The target is the flagellar protein FliT from Pseudoalteromonas.

Target sequence: MDSQHRDELGELLCLIFEHLQRGEMELAETETKKFCLYIQKRSDLIEDVEEKRVYLEESIAMLNEVIERMNQEKRSTREQLLKIQRKQSSIKKYNEFK

Starting binder sequence: SKPSLLRRLLQWERIAIFLTSNARRMVKELLEILEEEEDDGDDDGEEADERLREELDELVRNQEGQVEEDEEEMEELEEEEED

Here is the predicted structure of the unmutated complex.
Amino acid sequence: MDSQHRDELGELLCLIFEHLQRGEMELAETETKKFCLYIQKRSDLIEDVEEKRVYLEESIAMLNEVIERMNQEKRSTREQLLKIQRKQSSIKKYNEFK
Amino acid sequence: SKPSLLRRLLQWERIAIFLTSNARRMVKELLEILEEEEDDGDDDGEEADERLREELDELVRNQEGQVEEDEEEMEELEEEEED
């Protein structure tokens, strides 16, 4: 049961990453909502406090991993945007000196 | 293109806020469990979790600020393409 639970979470994370790499942002958002909802529902079903604590700690760690990977993609996109802005700014300054 | 990259950035930022907010909520649940089940001698774990909560709170605020700035830039780009 716990092994199947971890496998299901791993599959959801893989789907999120695949959508992110393909640029399928609406699907990535949908799968992200499913992931968070799944974790919350499973946590609510756990009656033993120590089992619930461990489950929450593991779930938080998995969320932080996804957040870090998303931050890497966000940083990469922002760097591309900054490169475009720098080229545009450099062209403007060069033309003004002429 | 710049509008396409900015639109993609906004989508990433919104997803990141959703994930971070959910992580923050889960840490709050963990802290509530520790307070209700607290016996003597379990101080170190709760302190670390409170620091994590504060870090996630700050991250969400920073992410929301970034979204606001990027949304303003997108609106400016849309106005420039009105013609």

Every structure and outcome here comes from computation, and no affinity has been measured.

## Trial 1

How does the binder fare with Gln11Asn, Met26Leu and Gln63His? Its Gln11 touches target Met25, Met26 lies against target Ile39, Leu56, Ser59, Ile60 and Leu63, and Gln63 grazes target Asn71 and Lys74.

It probably outperforms the start, and becomes the reference, the best design so far. Asn11 keeps Met25, Leu26 retains only Ile39 and Ile60, and His63 hydrogen-bonds to Lys74. That bond may help, though the three changes share the credit.

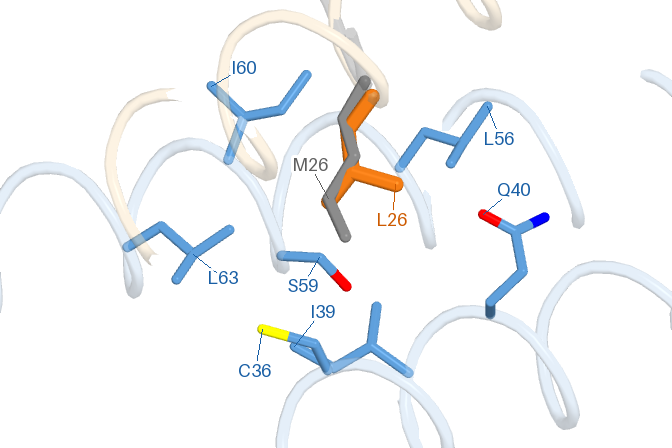
Met26Leu near target Ile39, Leu56 and Ile60, with old side chains gray, new ones orange and target residues blue. Only one of the repeated predictions is pictured each time, with dashes for its possible hydrogen bonds; some don't hold up in repeat predictions, and the text doesn't count them.

## Trial 2

Would Ser1Met and Val27Phe improve the binder? Ser1 brushes target Ile84, and Val27 rests on target Ile60.

Probably not; it looks far worse. Met1 finds no lasting partner, and Phe27 still touches only Ile60. The ring may be too bulky for this spot.

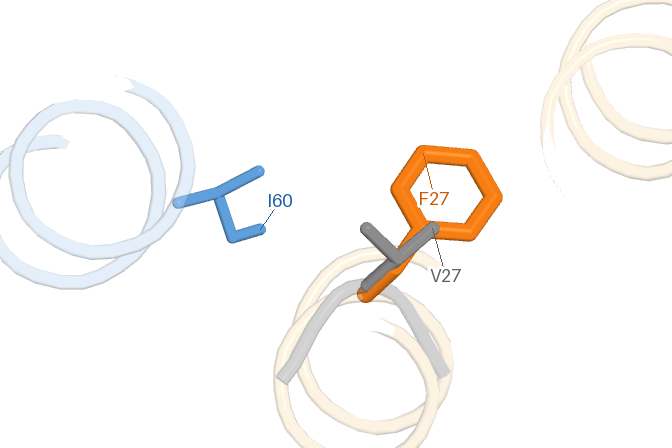
Val27Phe beside target Ile60.

## Trial 3

Do Ser1Tyr, Trp12Lys and Ile15Met improve recognition? Ser1 skims target Ile84, Trp12 covers target Phe17, Leu20, Gln21, Met70 and Glu73, and Ile15 meets target Leu20, Met25, Ala28, Glu29, Thr32 and Met70.

No, predicted recognition worsens sharply, and no reliable bound arrangement emerges. Replacing a broad ring with a charge on this largely hydrophobic patch is a plausible cause.

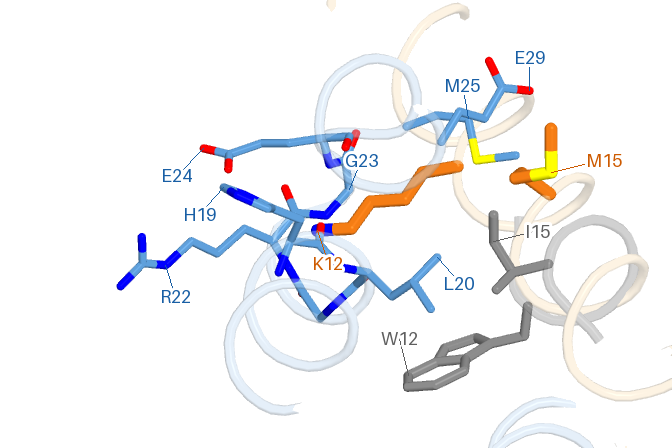
Ile15Met and Trp12Lys, overlaid on the reference's pose, near target Leu20, Gln21 and Met25.

## Trial 4

With Leu59Asn, Asp70Ser and Glu80Asp, does the binder hold on differently? Leu59 grazes target Ile67 and Asn71, Asp70 forms a salt bridge with target Arg78, and Glu80 has no steady partner.

Yes, its predicted hold is much weaker. None of the new residues keeps a contact. Neutral serine cannot replace the charge pairing, which may explain part of the loss.

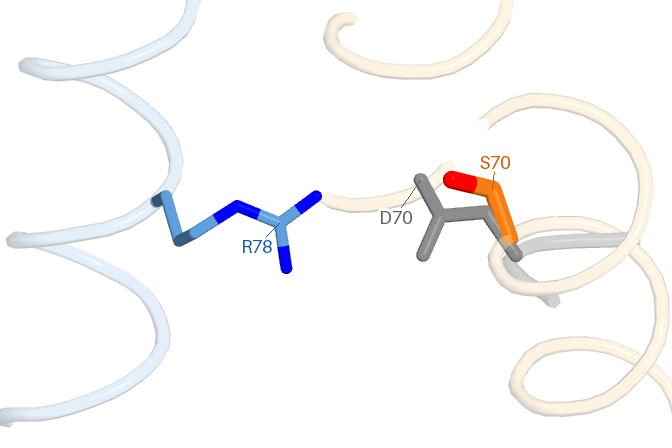
Asp70Ser beside target Arg78.

## Trial 5

Would Arg8Gln, Trp12Met and Thr20Lys strengthen binding? Arg8 brushes target Gln21, Trp12 spans the patch around target Leu20 and Met70, and Thr20 touches target Ile67.

No, binding is predicted to weaken. Gln8 reaches target Met25. Met12 keeps Met70 and finds other neighbors, but leaves target Phe17, Leu20 and Gln21. Lys20 keeps Ile67 while approaching target Lys74, so both lost ring packing and charge repulsion are suspects.

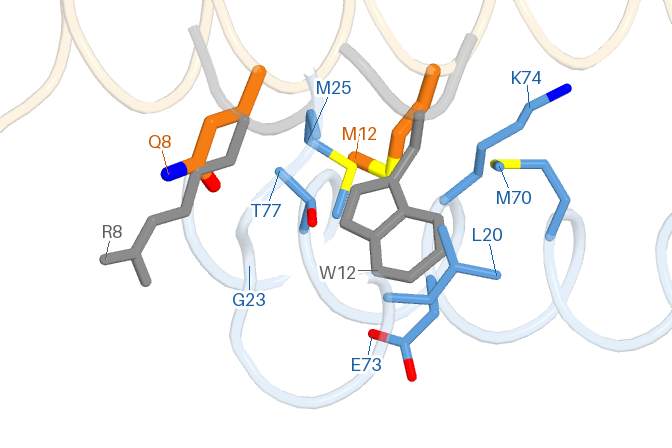
Trp12Met and Arg8Gln near target Leu20, Met25 and Met70.

## Trial 6

Should we expect Trp12Ile, Arg14Ser and Glu81Val to leave binding intact? Trp12 bridges target Phe17, Leu20 and Met70, Arg14 leans on target Met25, and Glu81 is free of the target.

We should expect a change for the worse. Ile12 reaches only target Met70, Glu73 and Lys74, Ser14 just grazes target Glu29, and Val81 stays free. Hydrophobicity alone seems insufficient at position 12 without tryptophan's breadth.

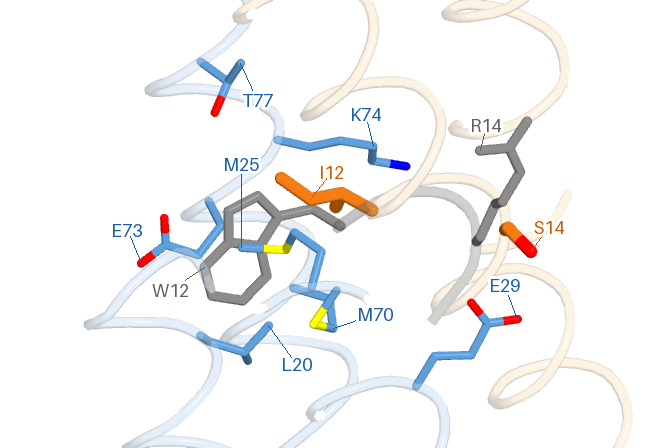
Trp12Ile and Arg14Ser near target Leu20, Met25, Glu29 and Met70.

## Trial 7

How do Phe18Tyr, Leu30Pro and Glu81Lys compare with the reference? Phe18 lies on target Thr32, Lys33 and Cys36, Leu30 on target Arg53, Leu56 and Glu57, and Glu81 on nothing.

The variant probably falls far short, and cannot be placed on the target with confidence. Proline lacks the backbone hydrogen that a helix needs, so it may disrupt the main binding helix.

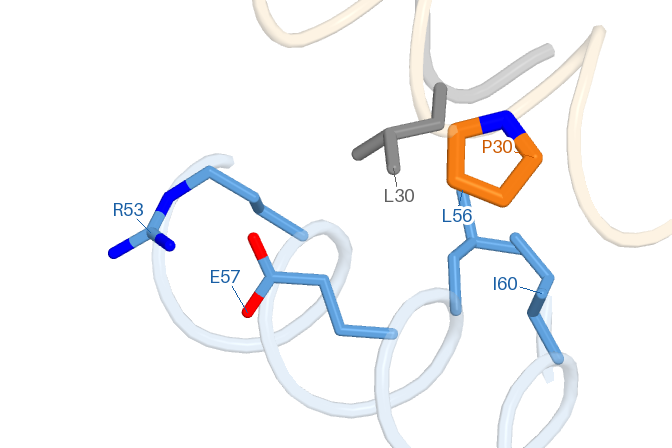
Leu30Pro, overlaid on the reference's pose, near target Arg53, Leu56 and Glu57.

## Trial 8

Would Ser1Phe and Val27Tyr make a better binder? Ser1 barely reaches target Ile84, while Val27 sits against target Ile60.

Probably not; it looks much worse. Phe1 has no stable contact, and Tyr27 adds nothing beyond Ile60. Both rings tried at position 27 fare badly, suggesting limited room, but each comes with a larger residue at position 1.

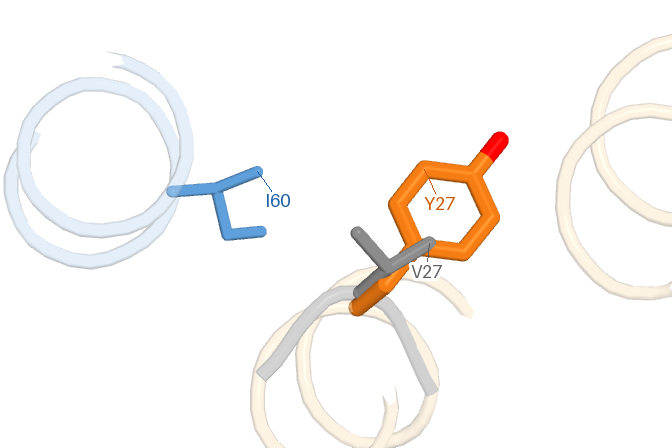
Val27Tyr beside target Ile60.

## Trial 9

Do Leu5Trp, Phe18Trp and Glu81Trp sharpen recognition? Leu5 touches target Gln80 and Leu81, Phe18 covers target Thr32, Lys33 and Cys36, and Glu81 makes no regular contact.

No, modelled recognition is far poorer. Trp5 loses Gln80, Trp18 loses Cys36, and Trp81 finds no partner. Larger side chains touch less here, perhaps because they cannot settle as closely.

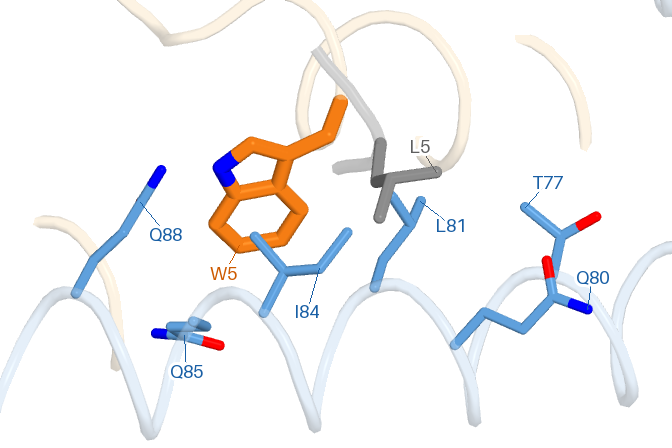
Leu5Trp near target Gln80 and Leu81.

## Trial 10

If we swap in Lys2Thr, Leu30Val and Ile33Tyr, does the grip change? Lys2 lies along target Ile84 and Gln85, Leu30 meets target Arg53, Leu56 and Glu57, and Ile33 touches target Lys52.

Yes, the predicted grip loosens greatly. Thr2 hardly reaches the target, and Val30 loses Arg53. Tyr33 adds target Val49 and Leu56 and a hydrogen bond to Lys52, but binder Glu29 loses its salt bridge to that lysine. The losses apparently outweigh the gains.

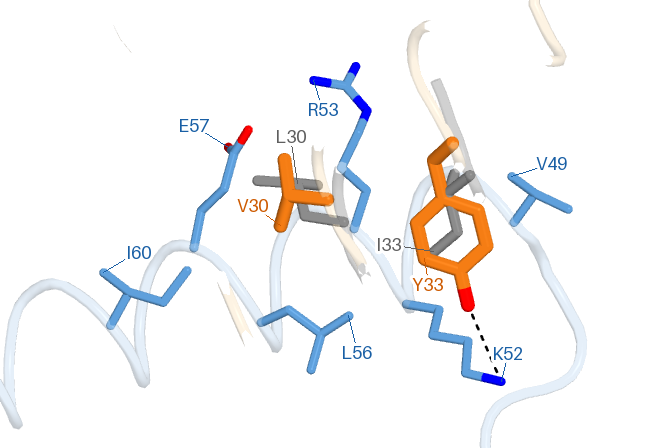
Leu30Val and Ile33Tyr near target Val49, Lys52, Arg53 and Leu56.

## Trial 11

Would binding get stronger with Trp12Met and Ile33Phe? Trp12 reaches from target Phe17 and Leu20 across to Met70, and Ile33 rests on target Lys52.

No, it is expected to weaken. Phe33 adds target Val49, but Met12 holds only target Met70, Glu73 and Lys74. Again, the smaller residue seems unable to span the patch.

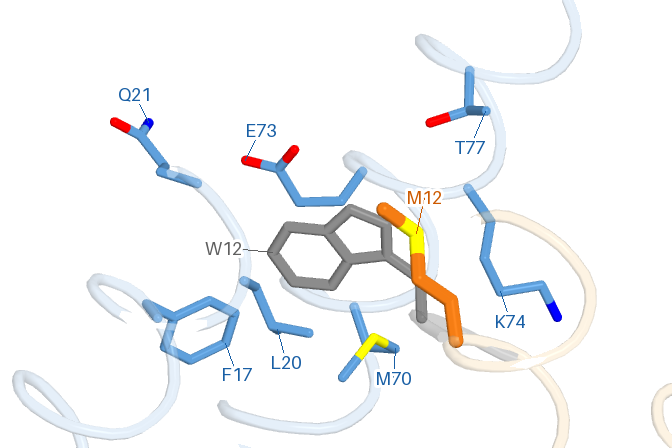
Trp12Met near target Phe17, Leu20 and Met70.

## Trial 12

Will Lys2Val and Leu52His preserve binding or alter it? Lys2 touches target Ile84 and Gln85, and Leu52 skims target Ile60 and Asn64.

They are predicted to make it far worse. Val2 touches target Leu81 and Ile84, His52 grazes target Glu57, and binder Glu13 loses its salt bridge to target Arg78. These modest shifts do not readily explain so large a drop.

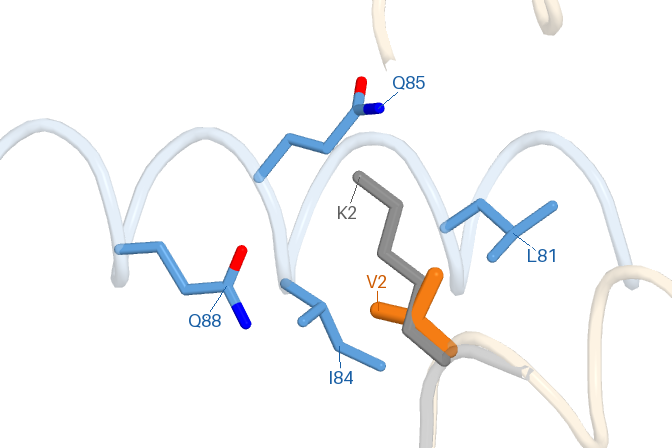
Lys2Val near target Leu81, Ile84 and Gln85.

## Trial 13

Where do Leu9Gln and Phe18Ile leave the binder? Leu9 nestles among target Lys74, Thr77, Arg78 and Leu81, and Phe18 lies over target Thr32, Lys33 and Cys36.

It probably trails the reference. Gln9 keeps only Lys74 and Thr77, and Ile18 only Thr32. Even charged residues offer hydrocarbon stems for packing, which a polar or smaller replacement likely covers less well.

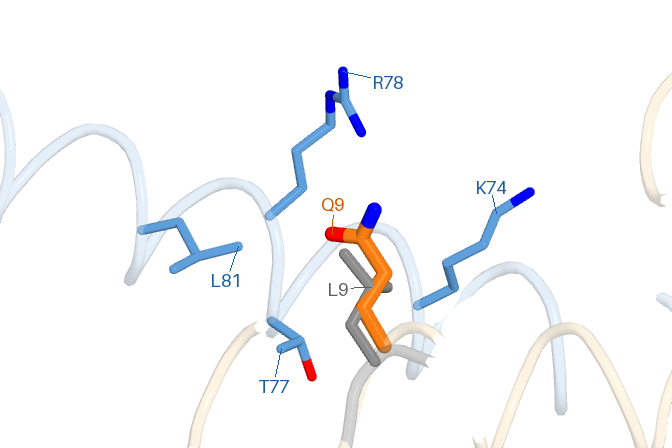
Leu9Gln near target Lys74, Thr77, Arg78 and Leu81.

## Trial 14

Would Ala23Met and Glu81Asp improve the binder? Ala23 touches only target Leu63, and Glu81 has no lasting partner.

Probably, yes, and this becomes the reference. Met23 extends across target Ile60, Leu63, Asn64 and Ile67, while Asp81 remains unengaged. The flexible methionine plausibly fills hydrophobic space that alanine leaves empty, although it is not tested alone.

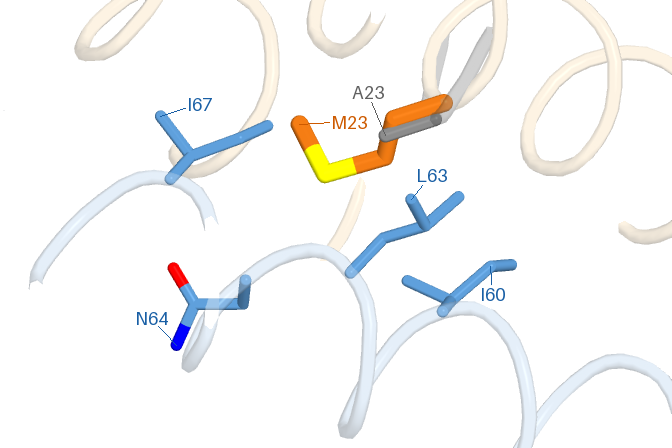
Ala23Met among target Ile60, Leu63, Asn64 and Ile67.

## Trial 15

Is recognition better with Lys2Met, Leu5Trp and Glu80Asn? Lys2 meets target Ile84 and Gln85, Leu5 now touches target Thr77, Gln80 and Leu81, and Glu80 brushes target Gln85.

No, predicted recognition declines. Met2 and Asn80 have no steady contacts, and Trp5 keeps only Leu81. As before, tryptophan seems a poorer fit here than leucine.

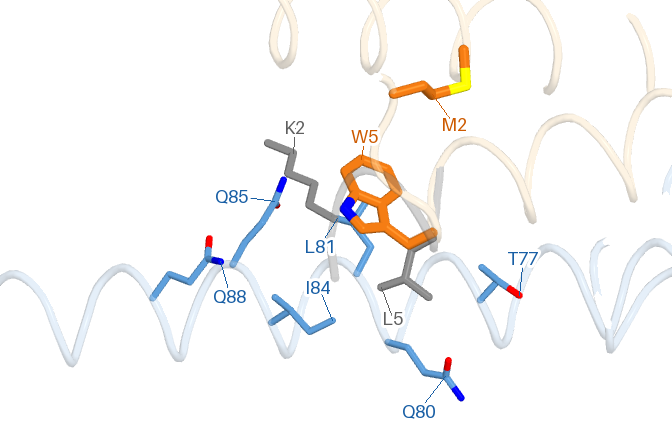
Leu5Trp and Lys2Met near target Gln80, Leu81 and Ile84.

## Trial 16

With Ala16Ile, Glu37Tyr and Asp81Val, does the binder hold on differently? Ala16 barely reaches target Met70 and Lys74, Glu37 pairs with target Arg53 but sits near the like-charged target Glu50, and Asp81 is unengaged.

Yes, it is predicted to hold on better, and all three changes enter the reference. Ile16 packs against target Met70, Asn71 and Lys74, Tyr37 meets target Val49, and Val81 stays free. Filling a gap and removing a repulsion may both contribute.

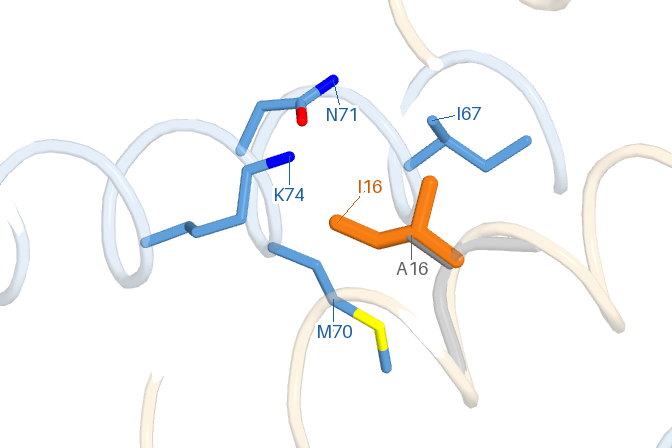
Ala16Ile near target Met70, Asn71 and Lys74.

## Trial 17

Would Arg14Lys, Glu29Asp and Leu59Val strengthen binding? Arg14 touches target Met25 and pairs with target Glu29. The binder's own Glu29, though close to target Asp44, hydrogen-bonds to target Gln40 and Ser43, pairs with Lys52 and touches Leu56. Leu59 rests on target Asn64.

No, predicted binding weakens greatly. Lys14 keeps both partners, but Asp29 and Val59 lose theirs. Aspartate has the same charge as glutamate, yet one carbon less probably leaves it short of the polar network.

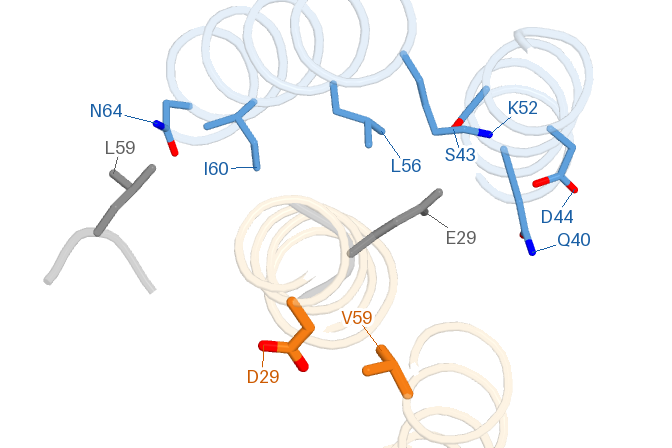
Glu29Asp and Leu59Val near target Gln40, Ser43, Lys52 and Asn64.

## Trial 18

Should we expect Asn22Ser and Leu52Lys to change binding? Asn22 touches target Cys36, and Leu52 grazes target Arg53 and Glu57.

Predicted binding stays about the same, so the reference stands. Ser22 keeps Cys36. Lys52 forms a salt bridge with Glu57 but approaches the positive Arg53, which loses its bridge to binder Asp49. The effects may cancel.

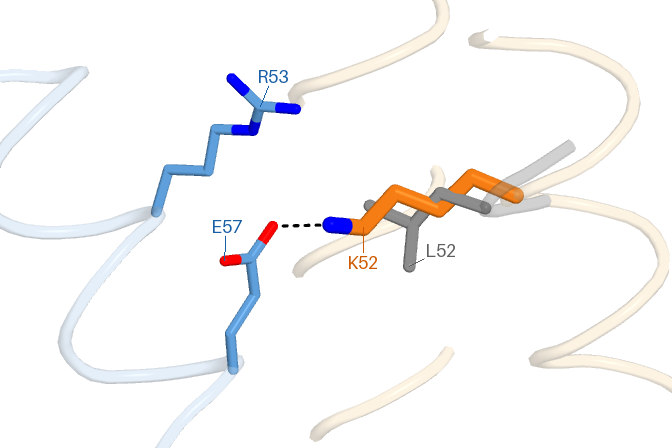
Leu52Lys near target Arg53 and Glu57.

## Trial 19

How does the binder fare with Leu19Gln, Leu56Lys and Asp83Phe? Leu19 sits among target Thr32, Phe35, Ile67 and Met70, Leu56 touches target Ile60, and Asp83 has no steady partner.

It probably underperforms the reference. Gln19 loses Phe35 and Met70, Lys56 only brushes Ile60, and Phe83 finds nothing. Polar groups likely suit these hydrophobic sites poorly.

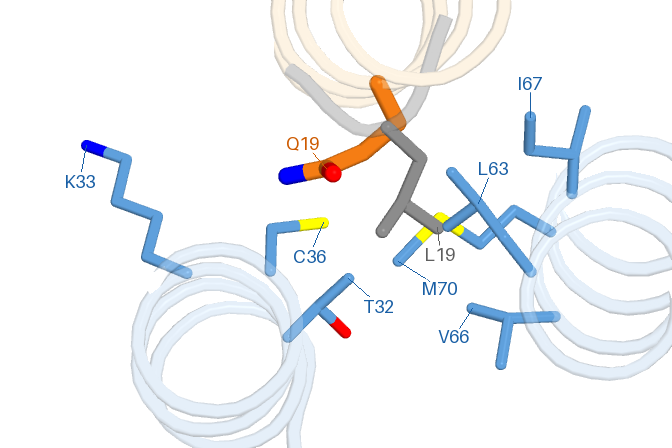
Leu19Gln near target Thr32, Ile67 and Met70.

## What the target wants

The best design comes from trial 16 and is predicted to bind far better than the start. It carries Gln11Asn, Ala16Ile, Ala23Met, Met26Leu, Glu37Tyr, Gln63His and Glu81Val.

Final binder sequence: SKPSLLRRLLNWERIIIFLTSNMRRLVKELLEILEEYEDDGDDDGEEADERLREELDELVRNHEGQVEEDEEEMEELEEEVED

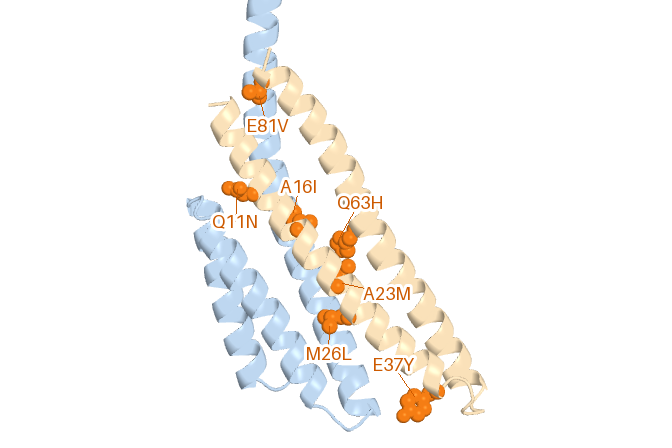
The final complex, with the target pale blue, the binder pale orange and side chains that differ from the start as orange spheres.

Because changes come in groups, each position's lesson is an inference. The predictions favor a hydrophobic face along the binder's first helix: broad Trp12 spanning target Leu20 and Met70, Phe18 over target Thr32 and Cys36, and aliphatic residues at 5, 9, 15, 19, 26 and 30. They favor filling the spaces beside alanines, with Ile16 against target Met70 and Met23 against target Leu63 and Ile67.

Around that face, they favor long side chains: Lys2 along target Ile84, and Glu29 reaching target Gln40, Ser43 and Lys52. The second helix adds support, with binder Asp70 and Glu73 pairing with target Lys74 and Arg78.

The predictions argue against shrinking Trp12 or Glu29, putting tryptophan at 5 or 18 or a ring at 27, placing polar residues at 9 or 19, and interrupting the binding helix with proline.